# Reading an antibody interface with a DUF721 protein, edit by edit

The starting design is an antibody Fv, with a heavy chain (HC) and a light chain (LC), set against a DUF721 domain-containing protein from a Deltaproteobacteria bacterium.

Target: MSTGRRRRGQPVSIGQLVPTVLDELGIGGGARIVRVVKCWKQAVGPEVAMHCRPVSFRAGDVLEAEVDSSVWCQQLKLRAPQLVAALRDALGDDAPRDLRFRVGSGL

Starting design: VH: QVQLVQSGAEVKKPGASVKVSCKASGYTFTNFFIHWVRQAPGQGLEWMGWIDPEDGDTNYAQKFQGRVTMTRDTSISTAYMELSRLRSDDTAVYYCARLSVDPDVPPGAGFAYWGQGTLVTVSS VL: DIQMTQSPSSLSASVGDRVTITCRASQSIGSILNWYQQKPGKAPKLLIYAASRLQSGVPSRFSGSGSGTDFTLTISSLQPEDFATYYCQQNKSDTLTFGQGTKVEIK

Modelled complex:
Amino acid sequence: MSTGRRRRGQPVSIGQLVPTVLDELGIGGGARIVRVVKCWKQAVGPEVAMHCRPVSFRAGDVLEAEVDSSVWCQQLKLRAPQLVAALRDALGDDAPRDLRFRVGSGL
Amino acid sequence: QVQLVQSGAEVKKPGASVKVSCKASGYTFTNFFIHWVRQAPGQGLEWMGWIDPEDGDTNYAQKFQGRVTMTRDTSISTAYMELSRLRSDDTAVYYCARLSVDPDVPPGAGFAYWGQGTLVTVSS
Amino acid sequence: DIQMTQSPSSLSASVGDRVTITCRASQSIGSILNWYQQKPGKAPKLLIYAASRLQSGVPSRFSGSGSGTDFTLTISSLQPEDFATYYCQQNKSDTLTFGQGTKVEIK
Repeated sequence: MSTGRRRRGQPVSIGQLVPTVLDELGIGGGARIVRVVKCWKQAVGPEVAMHCRPVSFRAGDVLEAEVDSSVWCQQLKLRAPQLVAALRDALGDDAPRDLRFRVGSGL
Repeated sequence: QVQLVQSGAEVKKPGASVKVSCKASGYTFTNFFIHWVRQAPGQGLEWMGWIDPEDGDTNYAQKFQGRVTMTRDTSISTAYMELSRLRSDDTAVYYCARLSVDPDVPPGAGFAYWGQGTLVTVSS
Repeated sequence: DIQMTQSPSSLSASVGDRVTITCRASQSIGSILNWYQQKPGKAPKLLIYAASRLQSGVPSRFSGSGSGTDFTLTISSLQPEDFATYYCQQNKSDTLTFGQGTKVEIK
């Protein structure tokens, strides 16, 4: 605050500016992941969304998703083809080719 | 028919390491975690950790962190558990196990498939 | 870690008896609990998963109940082949834990 009025001279929401800049720079699916997150619960359903969240795109057009337990991870690995199909229906060209699940928090 | 076949019994001295293998058949090896569970003589079951054969990611019980290493070779559908700096209280039967998953009752899953067990004896 | 406490540690019963074994979790695990039977020299055998679901091939005299922290395995009419040690096990967390076991002996 005390360091200057440059931030106040252009009082645009940081959230609004950052996604636009990332899109223009073409950085690693930044805007693409935001679109996936927006559709996630609808595409995969509320029960899956409660235990699994999209994290980032990896090489080979693979979406990495974090799961909160090994049993949920095991369940979702078996349903991956159906989940990818649901993502394609919701996201079109933004949908990943494949899903990769890893157990998150508490590792 | 899902099968998990383990390497044979081992006798080790304190301070040594042991590496137990678990060869899987009857399913796509990379689709399921392999868990390791041990049982000391006259004692209960103790979970040691799991490995995801797809990418080699692991999770170890805190008790074994720093002494256990779980690996796999996907070309031969085999998982490995190595325990280092062995002590006499590491004498146990070591099992590999895989979940059976009920898709109609997520997250319903239990260890329906077990290896035959590998006795590791650590004697001074 | 979630502690699993079984009661009793051991029991003696006659063929035909109703046997009840309890398992308590140190925190809520919902219904993410399994029961196993183990005979000497053998690997454990899955009996019940998801607290109350009977594994394929397991006789209907076995049943499970409970949710949250308190769970029960019941054998409605004990048979000679049921002499074994029984374990509960939770799959809620990424660190799986077993109860200490309940040995069922014939009188």

Numbering runs sequentially along each chain. The Fv sits mainly on the target helix from S70 to R79. HC F32, F33 and W50 supply aromatic contacts, the CDR-H3 loop lies along target V71, W72, Q74, Q75 and L78, and acidic CDR-H2 residues pair with target K77 and R100. Every structure and every change in binding here is a prediction, not a measurement.

Each candidate is built from, and compared with, the best design so far: the incumbent.

## 1. HC T58S and LC N91V

Q: HC T58 has no lasting hold on the target, and LC N91 rests against target V71. What do T58S and N91V do?

A: Computed binding goes up, and both edits carry forward. HC S58 stays clear, LC V91 keeps the contact with target V71, and HC L99 joins it there. Valine probably suits that nonpolar neighbour better than an amide does, though neither edit is tried alone.

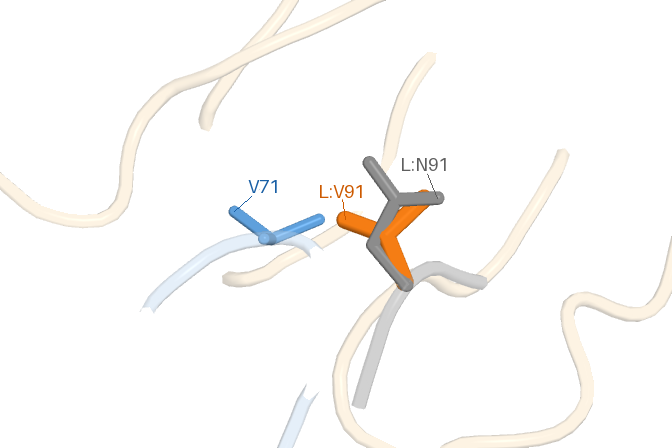
LC N91V beside target V71, with the old side chain gray, the new one orange and target residues blue. Throughout, dashed lines are the polar contacts of just the one model drawn; some don't hold up in repeat predictions, and the text doesn't count them.

## 2. HC P106F

Q: HC P106 lies against target W72. How does P106F compare?

A: It scores level with the incumbent, which stays. The phenylalanine reaches target E47, W72, Q75 and R79, so touching more of the target need not help. The contacts do not explain why.

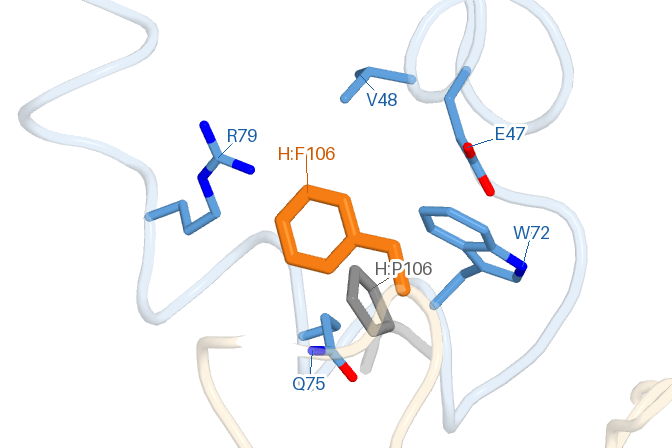
HC P106F with target E47, V48, W72, Q75 and R79.

## 3. HC F32L, D102Y and A109T

Q: HC F32 leans on target Q74 and L78, HC D102 has a backbone-mediated hydrogen bond with target Q75, and HC A109 grazes target V71. What follows from F32L, D102Y and A109T?

A: The candidate scores far below the incumbent and is dropped. No reliable bound arrangement emerges, so there are no contacts to show which edit is responsible.

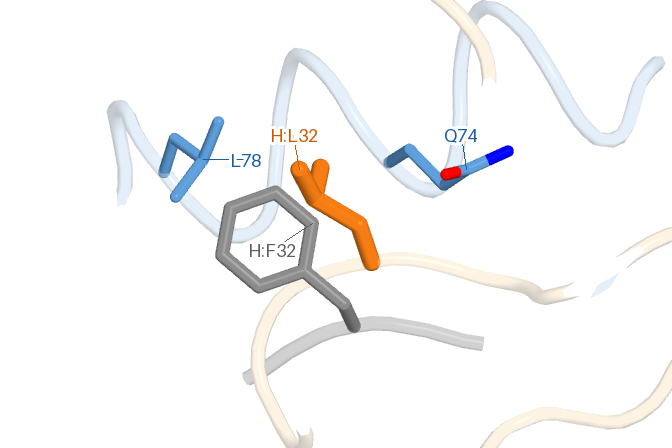
HC F32L with target Q74 and L78.

## 4. HC P103L

Q: HC P103 only brushes target Q75. What does P103L change?

A: The edit is predicted to be helpful and enters the incumbent. The leucine settles against target L78 and R79, although HC V101 loses target Q74. A longer nonpolar side chain plausibly covers the target's leucine and the hydrocarbon stem of its arginine, which proline does not reach.

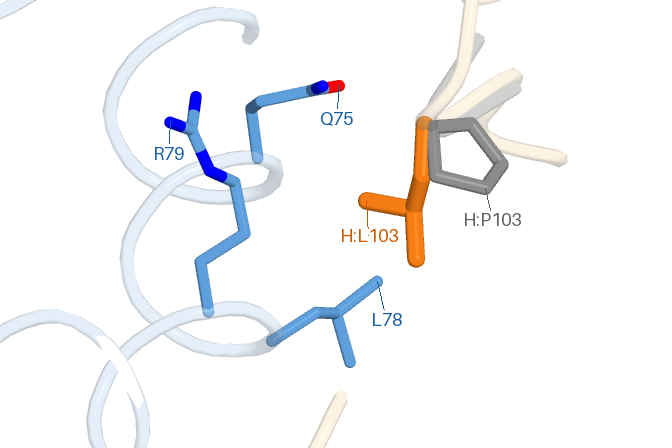
HC P103L with target Q75, L78 and R79.

## 5. HC F32V, D52Y and P107E

Q: HC F32 touches target Q74 and L78, HC D52 forms a salt bridge with target K77, and HC P107 rests on target W72. How do F32V, D52Y and P107E fare?

A: Computed binding goes down sharply, and the incumbent holds. The model cannot place this Fv with confidence. Removing an aromatic ring, a charge partner and a rigid proline together could each contribute.

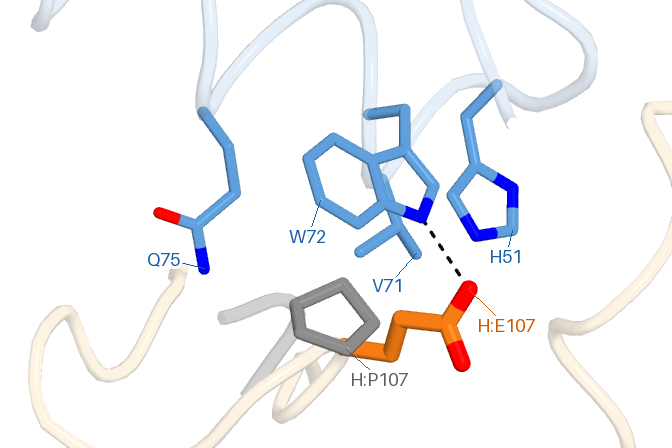
HC P107E with target H51, V71, W72 and Q75.

## 6. HC F32L and LC L96F

Q: HC F32 meets target Q74 and L78, while LC L96 skims target S70. What comes of F32L with L96F?

A: The pair is predicted to be harmless but no improvement, and is not kept. HC L32 retains both partners, LC F96 reaches target V71, and nearby contacts reshuffle. Leucine seems an adequate substitute here, which shifts suspicion in candidate 3 toward D102Y or A109T, unless L96F masks a cost.

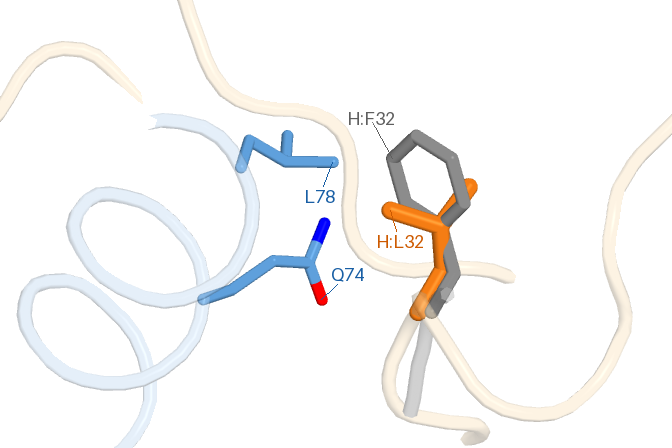
HC F32L with target Q74 and L78.

## 7. HC F32R, F33L and P107D

Q: HC F32 contacts target Q74 and L78. HC F33 spans target S70, C73, K77 and V103, with a backbone hydrogen bond involving Q74, and HC P107 meets target W72. What about F32R, F33L and P107D?

A: This candidate scores below the incumbent and is set aside. HC R32 keeps its neighbours, but HC L33 misses target K77 and V103, and HC D107 trades nonpolar contact with target W72 for a hydrogen bond. Thinner hydrophobic coverage may outweigh the new polar bonds.

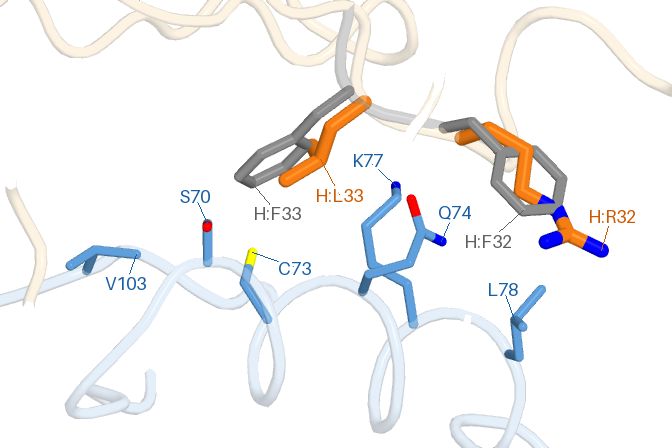
HC F33L and F32R with target S70, C73, Q74, K77, L78 and V103.

## 8. HC N31G, F32L and P107E

Q: HC N31 has a backbone hydrogen bond with target Q74, HC F32 covers target Q74 and L78, and HC P107 adjoins target W72. Where do N31G, F32L and P107E lead?

A: They are predicted to be very harmful together, and none is kept. HC G31 loses the bond and HC L32 loses target L78, while HC E107 both touches and hydrogen-bonds to target W72. Since F32L is tolerated in candidate 6, the flexible glycine or the missing proline is the likelier cause.

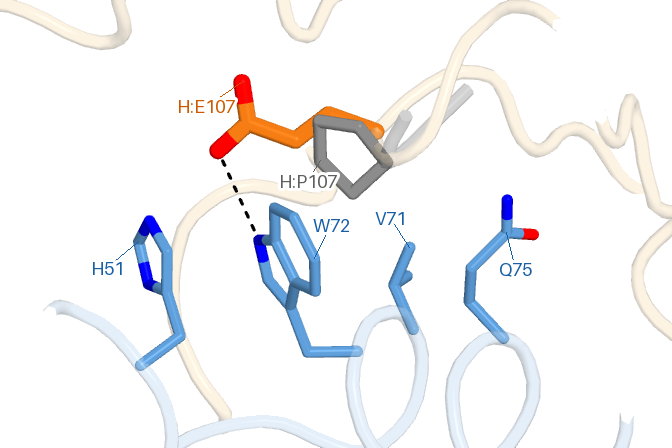
HC P107E with target H51, V71, W72 and Q75.

## 9. HC N31D

Q: HC N31 is linked to target Q74 by a backbone hydrogen bond. What does N31D do alone?

A: Computed binding is essentially unchanged, and so is the incumbent. Aspartate preserves the bond, as expected if it depends on the main chain rather than on the side-chain amide.

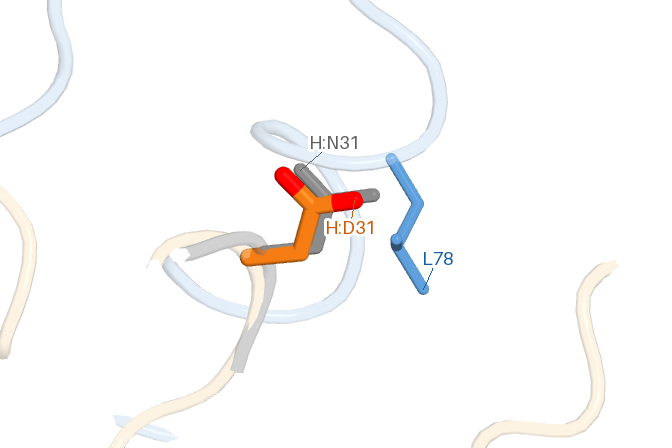
HC N31D with target L78.

## 10. HC D52N, E54D and P107R

Q: HC D52 and E54 both form salt bridges with target K77, and HC P107 sits against target W72. What happens with D52N, E54D and P107R?

A: Computed binding goes down, so the incumbent remains. HC N52 only hydrogen-bonds to target K77, and HC D54 turns to target R100. HC R107 keeps target W72 and adds a salt bridge with target E47. That gain apparently cannot offset leaving K77 without its charge partners, losing the proline, or both.

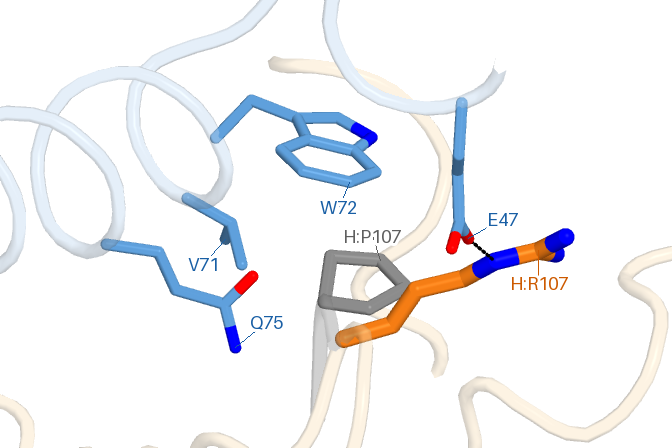
HC P107R with target E47, V71, W72 and Q75.

## 11. HC L103K

Q: HC L103 lies across target L78 and R79. How does L103K score?

A: It scores below the incumbent, and leucine stays. The lysine makes only glancing contact with target Q75 and L78. Its positive charge is probably unwelcome near target R79, and like the original proline it leaves this patch largely uncovered.

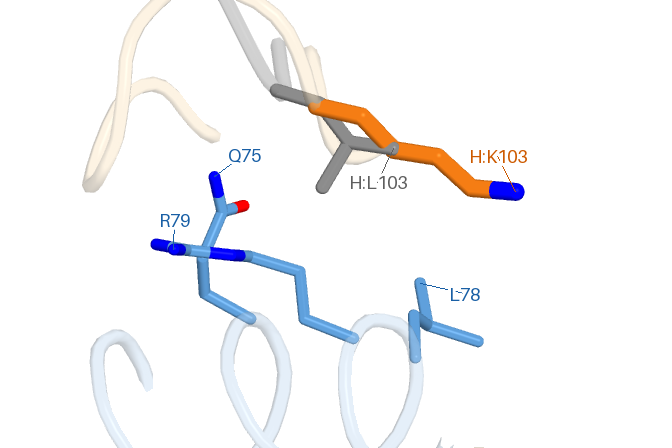
HC L103K with target Q75, L78 and R79.

## 12. HC F33T, HC D52N and LC S93L

Q: HC F33 lies among target S70, C73, Q74, K77 and V103, HC D52 pairs with target K77, and LC S93 just reaches target S69. What is the effect of F33T, D52N and S93L?

A: The set is predicted to be severely harmful and is discarded. No dependable complex is modelled. Losing a central ring and a neighbouring salt bridge is a plausible cause, but the edits cannot be separated.

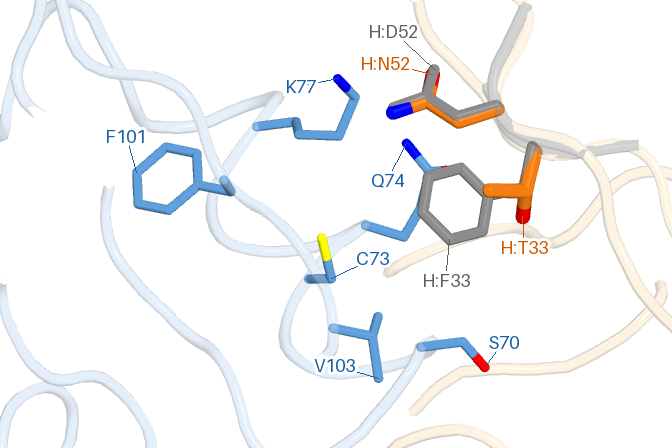
HC F33T and D52N, laid onto the earlier design's pose, with target S70, C73, Q74, K77, F101 and V103.

## 13. HC T30G, P107V and A109P

Q: HC T30 makes no persistent contact, HC P107 touches target W72, and HC A109 lightly meets target V71. How do T30G, P107V and A109P turn out?

A: The candidate falls far below the incumbent and goes no further. HC G30 stays clear, HC V107 still meets target W72, and HC P109 meets target Q75. However, HC V101 loses target Q75 and HC L103 loses target R79. Relocating a proline may reshape CDR-H3.

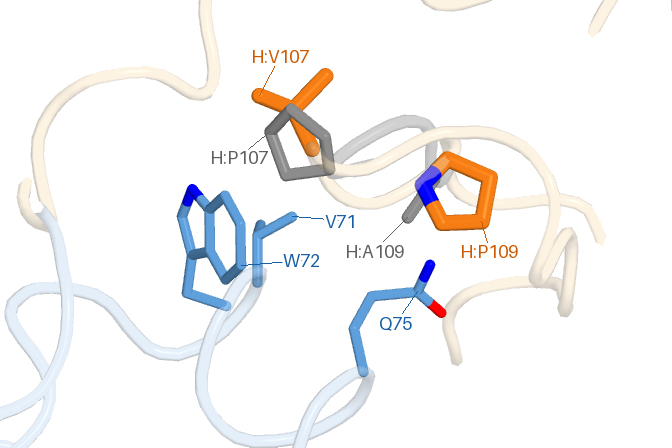
HC P107V and A109P with target V71, W72 and Q75.

## 14. HC N31D, F32Y and S100L

Q: HC N31 has its backbone bond with target Q74, HC F32 rests on target Q74 and L78, and HC S100 has no regular target partner. What do N31D, F32Y and S100L yield?

A: Computed binding goes up, and all three edits join the incumbent. HC D31 and Y32 keep the old contacts, and HC L100 stays off the target. Hydrogen bonds appear between HC T30 and target K77, and between HC W50 and target S70. HC F33 shifts toward target Q74 and away from S70, K77 and V103. Because N31D alone is neutral, the gain may come from F32Y, S100L or the combination, perhaps by reseating the loops.

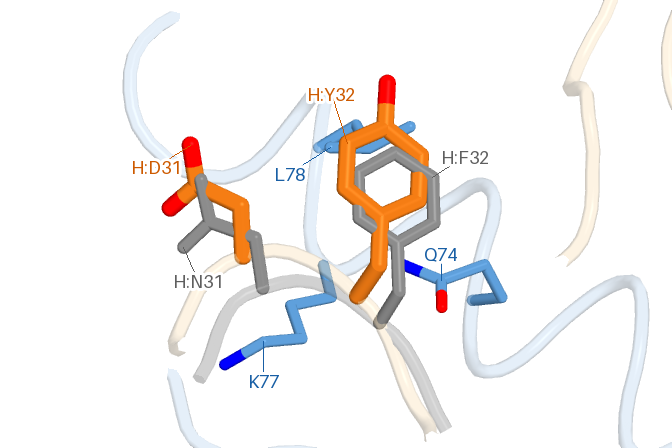
HC F32Y and N31D with target Q74, K77 and L78.

## 15. HC Y32Q and P107E

Q: HC Y32 covers target Q74 and L78, and HC P107 lies on target W72. What results from Y32Q with P107E?

A: Computed binding goes down steeply, and neither edit is kept. HC Q32 hydrogen-bonds to target Q74 but leaves L78, and HC E107 bonds to target W72 while still touching it. The HC T30 and W50 hydrogen bonds vanish. New polar bonds again seem a poor exchange for the two rings.

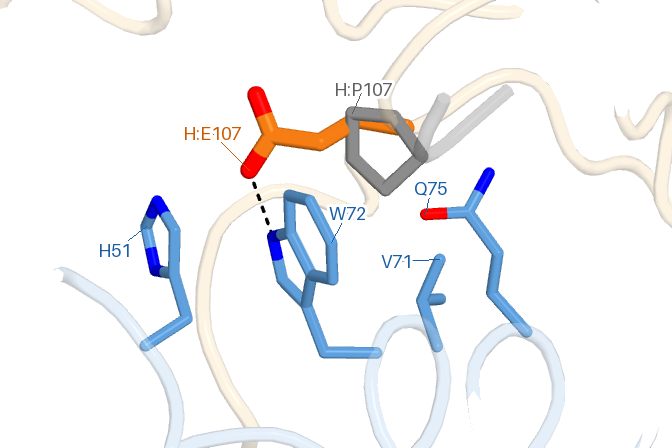
HC P107E with target H51, V71, W72 and Q75.

## 16. HC T30Y and P107I

Q: HC T30 has a backbone hydrogen bond with target K77, and HC P107 contacts target W72. How do T30Y and P107I compare?

A: The pair scores far below the incumbent, which stands. HC I107 spreads over target W72, Q75 and R79, but HC Y30 loses the bond to target K77 and HC Y32 loses target L78. T30Y may be responsible, or position 107 may need proline's backbone constraint more than extra bulk.

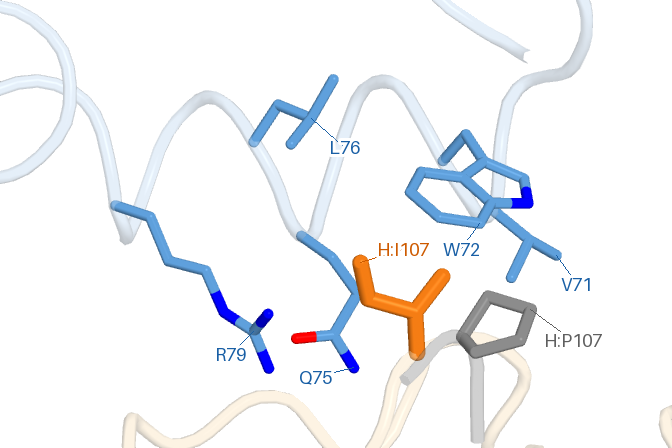
HC P107I with target V71, W72, Q75, L76 and R79.

## The resulting design

The best design overall is candidate 14, carrying HC N31D, F32Y, T58S, S100L and P103L, plus LC N91V. It scores far above the start, with a confidently predicted interface.

Final design: VH: QVQLVQSGAEVKKPGASVKVSCKASGYTFTDYFIHWVRQAPGQGLEWMGWIDPEDGDSNYAQKFQGRVTMTRDTSISTAYMELSRLRSDDTAVYYCARLLVDLDVPPGAGFAYWGQGTLVTVSS VL: DIQMTQSPSSLSASVGDRVTITCRASQSIGSILNWYQQKPGKAPKLLIYAASRLQSGVPSRFSGSGSGTDFTLTISSLQPEDFATYYCQQVKSDTLTFGQGTKVEIK

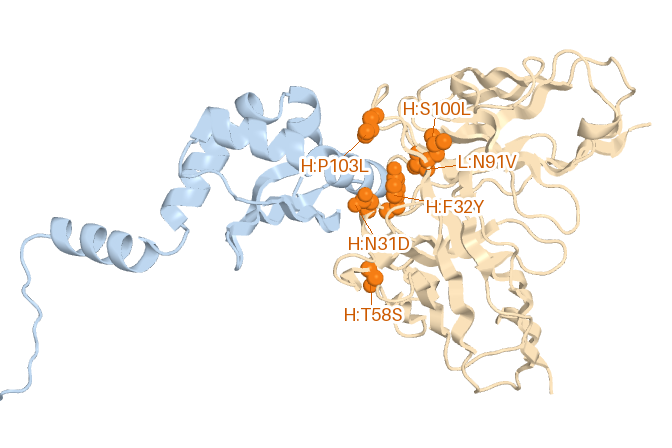
The whole final complex, with the target pale blue, the binder pale orange and side chains that differ from the start as orange spheres.

## What this target wants

The predictions favor nonpolar cover along the target helix. Leucine at HC 103, against target L78 and R79, is the best-isolated gain. They also favor an aromatic residue at HC 32 over target Q74 and L78, with leucine apparently tolerated, and valine at LC 91 beside target V71. HC F33 and W50 provide rings near target C73, Q74, S70 and V103, while acidic HC D52, E54 and D55 answer target K77 and R100.

Proline appears preferred at HC 107, against target W72. Every candidate replacing it scores lower, although each carries other edits too.

The predictions argue against lysine at HC 103 and, less cleanly, against shrinking HC F33, removing the charge at HC 52, or putting glutamine or arginine at HC 32. Extra contacts alone, as at HC 106, do not ensure better computed binding.